# Design review: a minibinder for mammalian ependymin-related protein 1

The target is mammalian ependymin-related protein 1, from Pteriomorphia.

Target sequence: MALKKILINARVVQLDYVENRVNRFMFNYDAVNKREAIFEELSEFTPGRRFYEYLVLANEGVEYKVDLRTRNCTKAPARPWRDIEIPPNATFVDEYTMGGPGENIVLQQWSDASPLRHNARRYISFTLNNCYLSSEDILLGGANVTDSISNRFYNLVEGIPNPNVFVVPPSCQQTKYHQTEPFTLWP

Starting binder sequence: SRTKEIVDKMEKMNKKELIEYVKENINVPKYYIYRLKKGGKKDQEIVIKQIKQILEYRERKAQ

Predicted complex (target, then binder):
């Protein structure tokens, strides 16, 4: 049985080299009920730009994508639940400080590979004492960085400030499956 | 090696002894204490394996 962070809220800045864009999310994670609610930040809203919520209900096997402008909802199978933890088969890579004199924190970096993602190499870092997730980098196809996604986790707090983020919107309750594959927001 | 001595010692401990030993003697993620308390034998093996890697890294860097 793997031990994991249970309830977290964070801001995520994502570099998506596949789609050539920077995304910013409010990330809500509940490992007790295996739910994620991920919102594109309002400050990133412009004409022609994506503005979605992703609601993952892994225990129900579904995930919803809600257009926050129109409230249109589409439904897909949920991706497999991932625990936020040092992966059980990970290899220790490095230990270092972030910040500078008088204002630093110790981080540990681990790596693993995922057969489910064509053996993608992942580097993931955590704070030393309490294992708060700090960064995640996924390299697809080895050294080709243009095929990678980079996540940085900021403002991390334990707990979910607004638990209503996990309530299924009314527009989603009668939606049939839009596709046979999960949405691709998280790697 | 010092790391090998520590690992060999941890592998002989029961769950309660291991929790106290890690808590008091090793500067590693405190999350491992929670993992040992809530987990079973497989979790103990994972924790020891990961601590071994951290200690080997630190020993190498100290040279």
């Amino acid at each position: 049985m793997a031990l994991k962070k249970i309830l977290i809220n964070a801001r995520v800045v994502q570099l998506d080299y596949v789609e050539n864009r920077v995304n910013r999310f409010m990330f809500n994670y509940d490992a007790v009920n295996k739910r994620e609610a991920i919102f594109e930040e309002l400050s990133e809203f412009t004409p022609g730009r994506r503005f979605y919520e992703y609601l993952v209900l892994a225990n129900e096997g579904v995930e919803y994508k809600v257009d926050l402008r129109t409230r249109n909802c589409t439904k897909a199978p949920a991706r497999p639940w991932r625990d936020i933890e040092i992966p059980p088969n990970a290899t220790f890579v490095d230990e270092y400080t972030m910040g500078g004199p008088g204002e630093n924190i110790v981080l540990q970096q681990w790596s693993d590979a995922s057969p489910l993602r064509h053996n993608a190499r992942r580097y993931i870092s955590f704070t030393l004492n309490n294992c708060y997730l700090s960064s995640e980098d996924i390299l697809l196809g080895g050294a080709n960085v243009t095929d990678s996604i980079s996540n940085r986790f900021y403002n991390l707090v334990e707990g979910i400030p607004n638990p209503n983020v996990f309530v299924v919107p009314p527009s989603c309750q009668q939606t049939k499956y839009h596709q046979t594959e999960p949405f691709t927001l998280w790697p | 090696s010092r790391t090998k001595e520590i690992v060999d010692k941890m592998e002989k401990m029961n769950k309660k002894e291991l929790i106290e030993y890690v808590k008091e003697n090793i500067n590693v993620p405190k999350y491992y204490i929670y993992r040992l308390k809530k987990g079973g034998k497989k979790d103990q093996e994972i924790v020891i394996k990961q601590i071994k890697q951290i200690l080997e890294y630190r020993e190498r860097k100290a040279q």

All structures and binding effects described here are computed predictions, not experimental findings.

## 1. Positions 31 and 53

Glutamate in place of the binder's Tyr31, with asparagine in place of Gln53, gives a far worse predicted binder. Originally, Tyr31 rests against target Leu3 and Cys131, while Gln53 hydrogen-bonds to the target backbone at Ala90 and Phe92. The mutant cannot be placed reliably on the target, and neither replacement can be blamed alone. The starting sequence remains the working design.

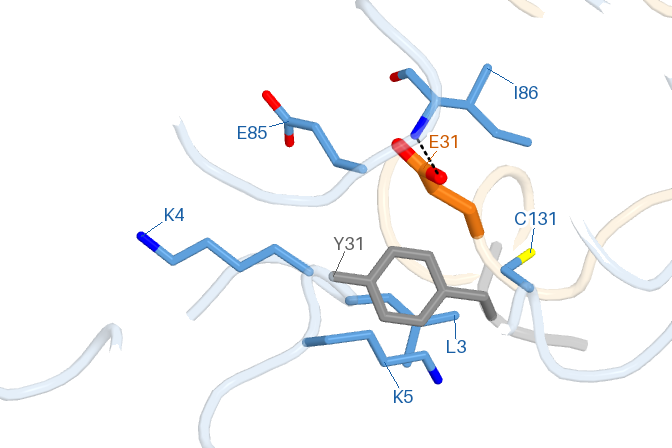
Glutamate in place of Tyr31, with the old side chain gray, the new one orange, and target residues including Leu3, Glu85 and Cys131 blue. Dashes in these pictures mark polar contacts in a single prediction; the discussion ignores those that don't recur across predictions.

## 2. Position 31

The predicted effect of histidine in place of Tyr31 is about neutral. Histidine keeps the contacts with target Leu3 and Cys131 and adds Ile86, so a smaller, more polar ring seems to serve about as well. Tyr31 stays.

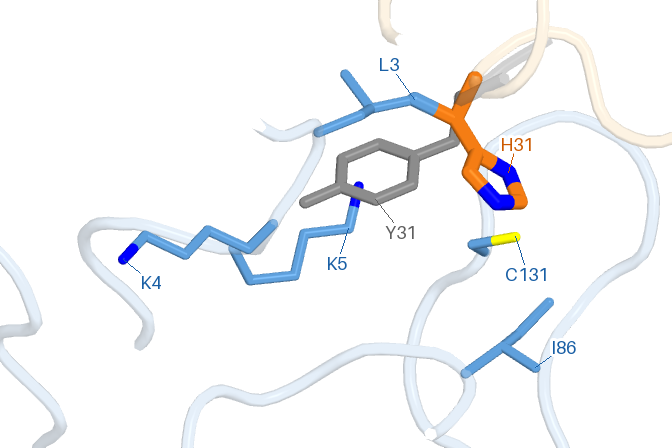
Histidine in place of Tyr31, with target Leu3, Ile86 and Cys131.

## 3. Positions 29 and 32

There is reason to expect that aspartate in place of Pro29, with arginine in place of Tyr32, leaves binding much the same. Position 29 trades target Gln108 and Leu128 for Asn129 and keeps Cys131. Arg32 lies against target Ile86, which tyrosine only grazes, and binder Lys30 gains a hydrogen bond to target Asn130. Gains and losses may cancel, and neither replacement is kept.

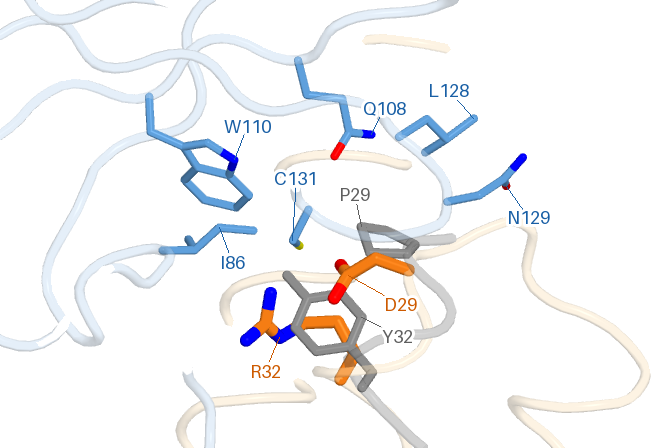
Aspartate in place of Pro29 and arginine in place of Tyr32, with target Ile86, Leu128, Asn129 and Cys131.

## 4. Positions 27 and 57

With threonine in place of Asn27 and histidine in place of Tyr57, interaction with the target is predicted to be favoured. Either residue at 27 only brushes the target. His57 keeps tyrosine's packing on target Phe92 and hydrogen bond to Asp94 but loses Glu95, while binder Lys61 gains a salt bridge to target Asp94. That charge pair may help, though the replacements are not separated here. Both enter the working design.

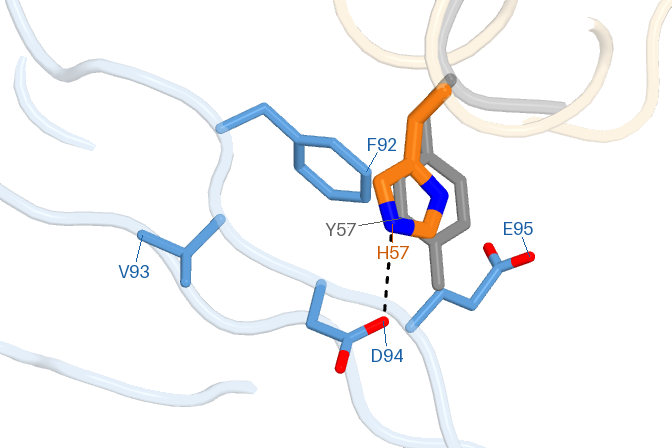
Histidine in place of Tyr57, with target Phe92, Asp94 and Glu95.

## 5. Position 28

Leucine in place of Val28: by prediction, a far worse binder. This loop valine scarcely reaches target Leu128, and the mutant has no dependable bound structure, so contacts do not explain the drop. The longer side chain may disturb the binder's own loop. Val28 stays.

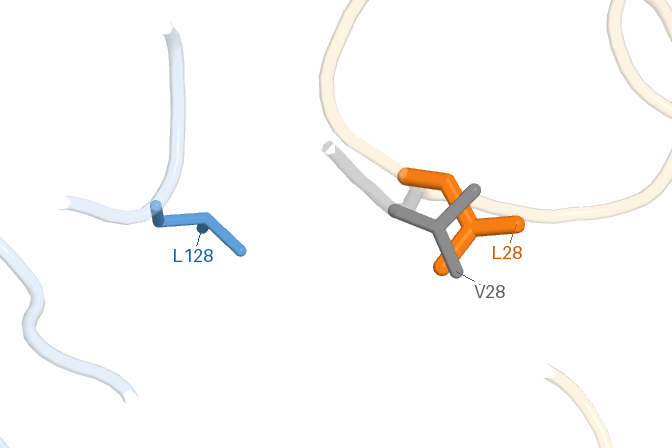
Leucine in place of Val28, with target Leu128.

## 6. Positions 31 and 32

The modelled effect of glutamate in place of Tyr31, with leucine in place of Tyr32, is an improvement. Position 31 leaves target Leu3 and Cys131 for Glu85 and Ile86, hydrogen-bonding to the Ile86 backbone despite the like charge of Glu85. Leu32 makes no lasting contact, but binder Arg35 gains a salt bridge to target Glu85, which may offset the repulsion.

Both replacements are kept. Since mutant 1 also carries Glu31, its failure probably involves Asn53 or the different surrounding sequence.

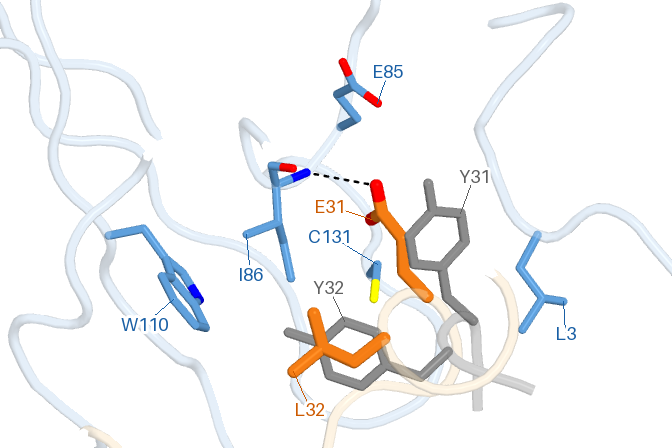
Glutamate in place of Tyr31 and leucine in place of Tyr32, with target Leu3, Glu85, Ile86 and Trp110.

## 7. Position 57

Tyrosine in place of His57 is expected to make binding neither stronger nor weaker. Tyrosine regains its packing and backbone hydrogen bond at target Glu95, while binder Lys61 loses its own bond to that backbone. Either ring seems adequate against target Phe92 and Asp94, which cautions against crediting histidine alone for mutant 4. His57 stays.

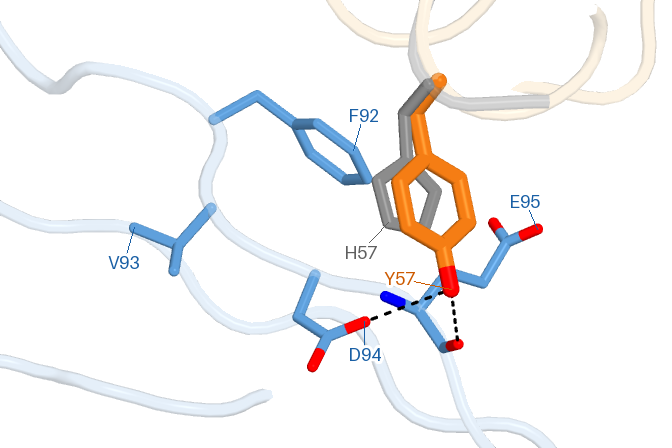
Tyrosine in place of His57, with target Phe92, Asp94 and Glu95.

## 8. Position 35

With isoleucine in place of Arg35, the modelled interaction is disfavoured. From helix 3, arginine forms a salt bridge with target Glu85, hydrogen-bonds to the Ile86 backbone and lies against Pro88. Isoleucine touches only target Ala2, apparently a poor exchange for those polar bonds. Arg35 stays.

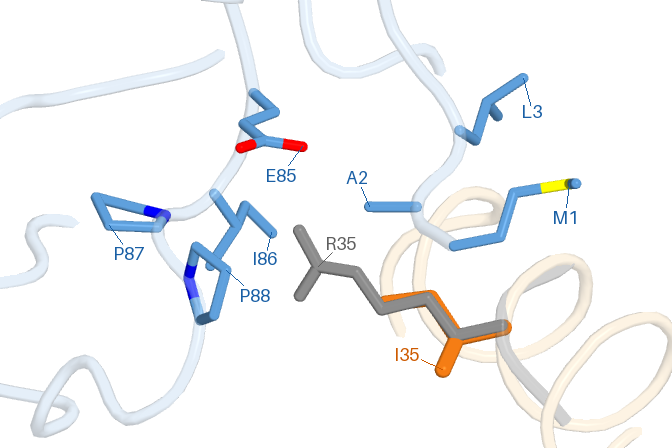
Isoleucine in place of Arg35, with target Ala2, Glu85, Ile86 and Pro88.

## 9. Position 35

Valine in place of Arg35 makes a worse predicted binder. The short, uncharged side chain keeps no hold on the target, and binder Gln50 and Lys61 lose backbone hydrogen bonds to target Pro88 and Glu95, respectively. Reach and charge appear to matter here, and arginine is retained.

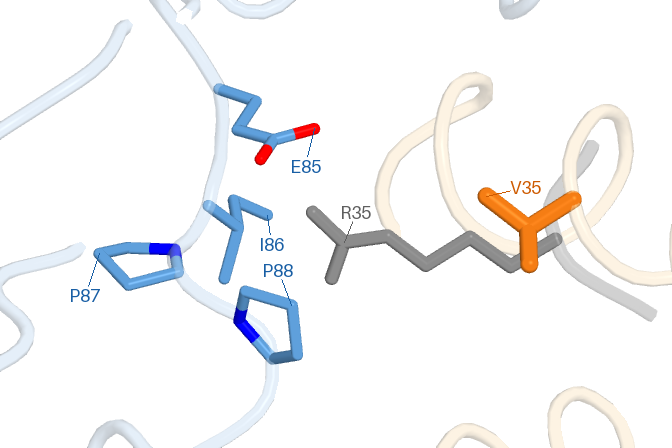
Valine in place of Arg35, with target Glu85, Ile86 and Pro88.

## 10. Position 50

The computed effect of tyrosine in place of Gln50 is a reduction in binding. From helix 4, glutamine meets target Trp110 and bonds to the backbone at Pro87 and Pro88. Tyrosine packs more widely and bonds to the target backbone at Pro87, Asn89 and Ala90, but binder Arg35 loses its bonds to target Glu85 and Ile86. The ring seems to gain its contacts at the arginine's expense. Gln50 stays.

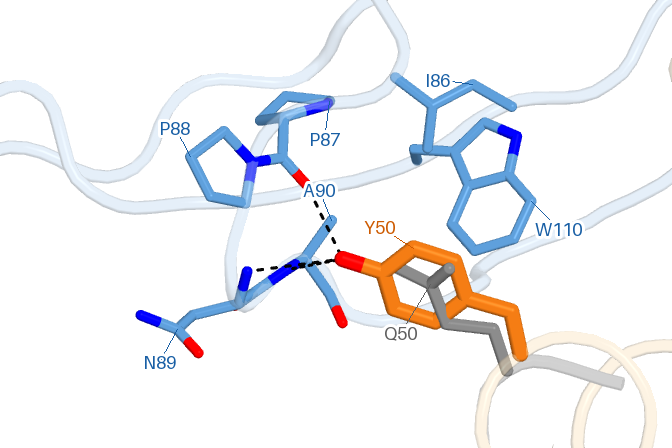
Tyrosine in place of Gln50, with target Ile86, Pro87, Ala90 and Trp110.

## 11. Positions 31 and 54

There is reason to expect that arginine in place of Glu31, with leucine in place of Ile54, weakens binding. Arg31 turns the repulsion with target Glu85 into a salt bridge but gives up the Ile86 backbone bond. Leu54 keeps target Phe92 and loses Trp110. The better charge match apparently cannot cover these losses, though either replacement could be responsible. Neither is kept.

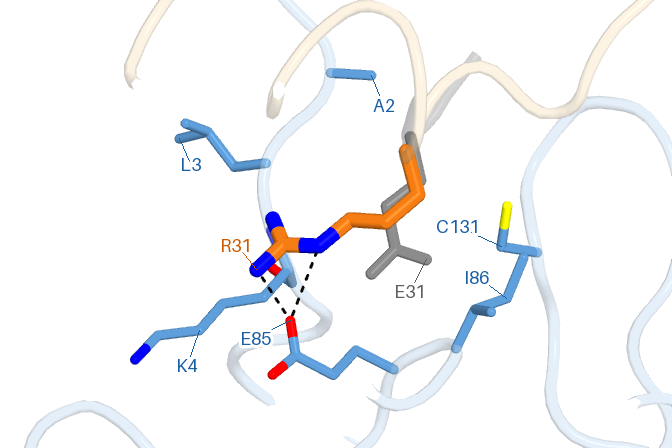
Arginine in place of Glu31, with target Lys4, Glu85 and Ile86.

## 12. Positions 29 and 30

With isoleucine in place of Pro29 and methionine in place of Lys30, binding is predicted to be strongly disfavoured. Ile29 retains proline's contacts and adds target Cys131. Met30 loses lysine's hydrogen bonds to target Asn129 and Asn130, and binder Glu31 comes away from target Glu85 and Ile86. The Asn129 bond joins two backbones, so its loss suggests a shift of the binder's main chain, which either replacement might cause. Both are dropped.

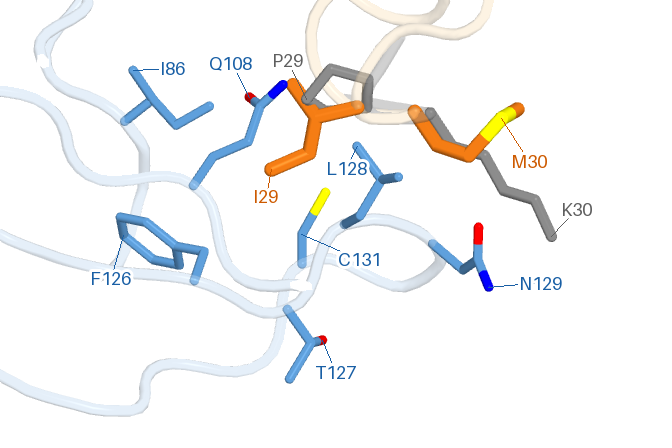
Isoleucine in place of Pro29 and methionine in place of Lys30, with target Ile86, Leu128, Asn129 and Cys131.

## 13. Position 58

Leucine in place of Arg58: a worse binder, as modelled. Arginine forms a salt bridge with Glu95 on a target strand, whereas leucine hardly reaches it. The lost charge pair is the likely cost, and Arg58 stays.

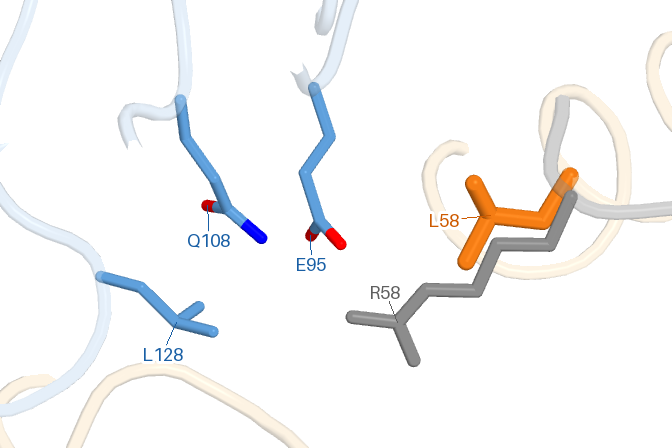
Leucine in place of Arg58, with target Glu95, Gln108 and Leu128.

## 14. Position 10

The predicted effect of leucine in place of Met10 is an improvement. Neither residue makes sustained target contact from helix 1, and binder Gln50 even loses its backbone bond to target Pro87. The contacts do not account for the gain, although better packing within the binder is possible. Leu10 joins the working design.

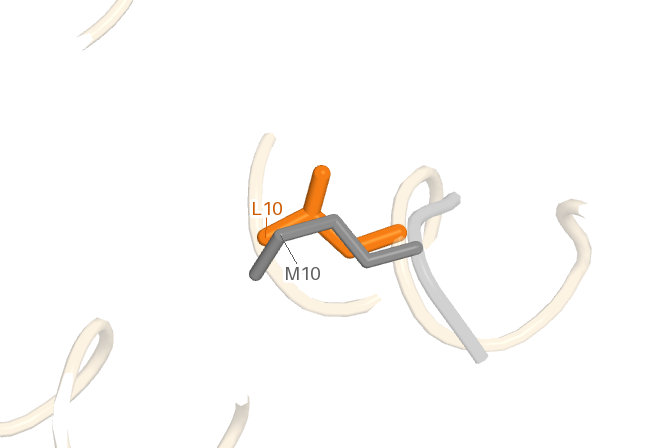
Leucine in place of Met10, with no target residue near enough to draw.

## 15. Position 35

Tryptophan in place of Arg35 is expected to make binding far weaker. The large ring finds no stable partner, forfeiting target Glu85, Ile86 and Pro88, and binder Gln50 also loses its bond to Pro88. As with isoleucine and valine, hydrophobic surface seems no substitute for a long, charged hydrogen-bond donor. Arg35 stays.

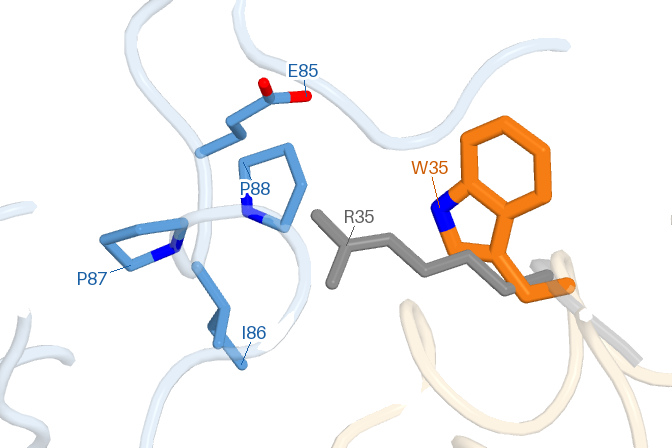
Tryptophan in place of Arg35, with target Glu85, Ile86 and Pro88.

## 16. Position 29

With isoleucine alone in place of Pro29, the computed interaction is strongly disfavoured. Proline sits against target Ile86, Gln108 and Leu128, while the mutant has no trustworthy placement. Isoleucine could therefore suffice to explain mutant 12. Since aspartate is tolerated in mutant 3, the trouble may be branched bulk more than the loss of proline itself. Pro29 stays.

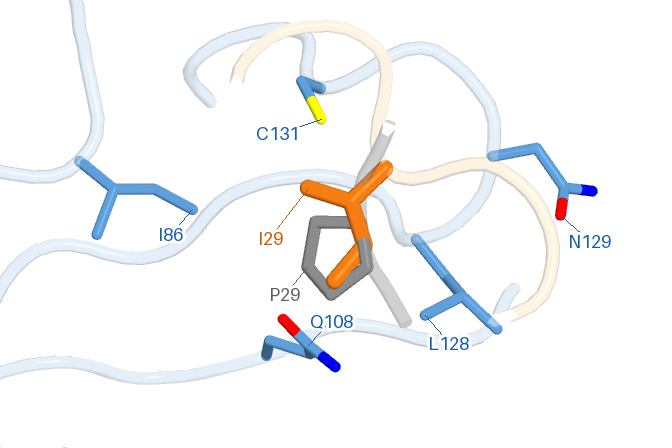
Isoleucine in place of Pro29, with target Ile86, Gln108 and Leu128.

## 17. Positions 50 and 53

Arginine in place of Gln50, with serine in place of Gln53, gives a far worse predicted binder. Arg50 keeps glutamine's contacts and adds a backbone bond to target Pro87, but the short Ser53 loses the backbone bond to target Phe92. Binder Arg35 also loses its bonds to target Glu85 and Ile86, and binder Ile54 leaves target Trp110. Crowding at 50 and lost reach at 53 may both contribute. Neither replacement is kept.

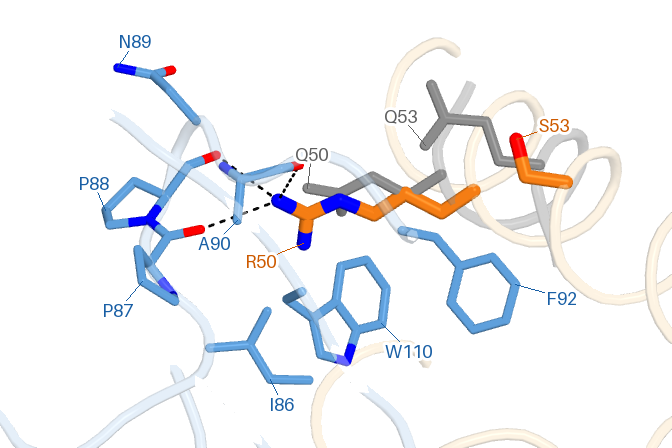
Arginine in place of Gln50 and serine in place of Gln53, with target Pro87, Pro88, Phe92 and Trp110.

## 18. Position 31

The modelled effect of histidine in place of Glu31 is an improvement. Histidine preserves the backbone bond to target Ile86 and the packing on Glu85, Ile86 and Cys131, and adds Leu3. The gain plausibly comes from that wider fit and from removing a negative charge beside target Glu85. His31 is kept.

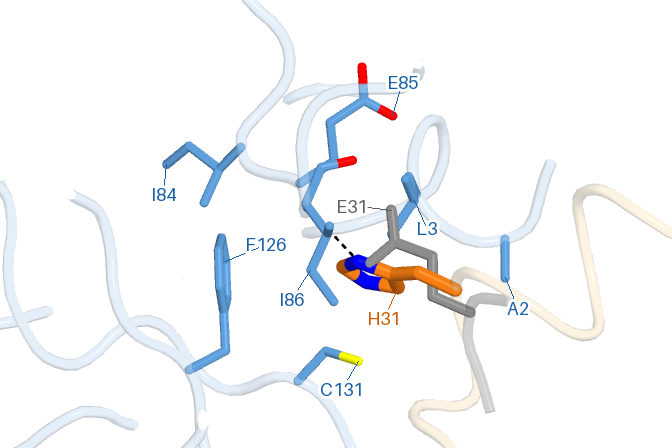
Histidine in place of Glu31, with target Leu3, Glu85, Ile86 and Cys131.

## The final design and what the target wants

Mutant 18 is the best design overall, predicted to bind far better than the starting sequence and with a confidently modelled interface. It carries Leu10, Thr27, His31, Leu32 and His57.

Final binder sequence: SRTKEIVDKLEKMNKKELIEYVKENITVPKHLIYRLKKGGKKDQEIVIKQIKQILEHRERKAQ

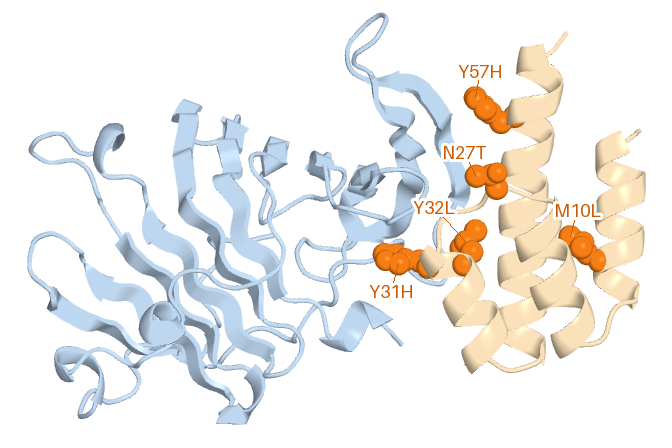
The whole final complex, with the target pale blue, the binder pale orange and the side chains that differ from the start as orange spheres.

The predictions favour a binder that hydrogen-bonds to the target's exposed backbone and pairs arginines with its glutamates. Around helix 3, Pro29 fits against target Ile86, Gln108 and Leu128, and Lys30 pairs backbones with target Asn129. Position 31 does best with histidine, which bonds to target Ile86 without repelling Glu85, while Arg35 engages both of those residues.

On helix 4, the predictions favour glutamines at 50 and 53 for the target backbone at Pro88, Ala90 and Phe92, and isoleucine at 54 against target Phe92 and Trp110. Histidine or tyrosine serves at 57, and Arg58 pairs with target Glu95. Away from the interface, leucine is preferred to methionine at 10.

The predictions argue against hydrophobic replacements for Arg35 or Arg58, leucine at 28, isoleucine at 29, and larger residues at 50 that unsettle Arg35. Shortening Gln53 is also suspect, although it is tested only alongside other replacements.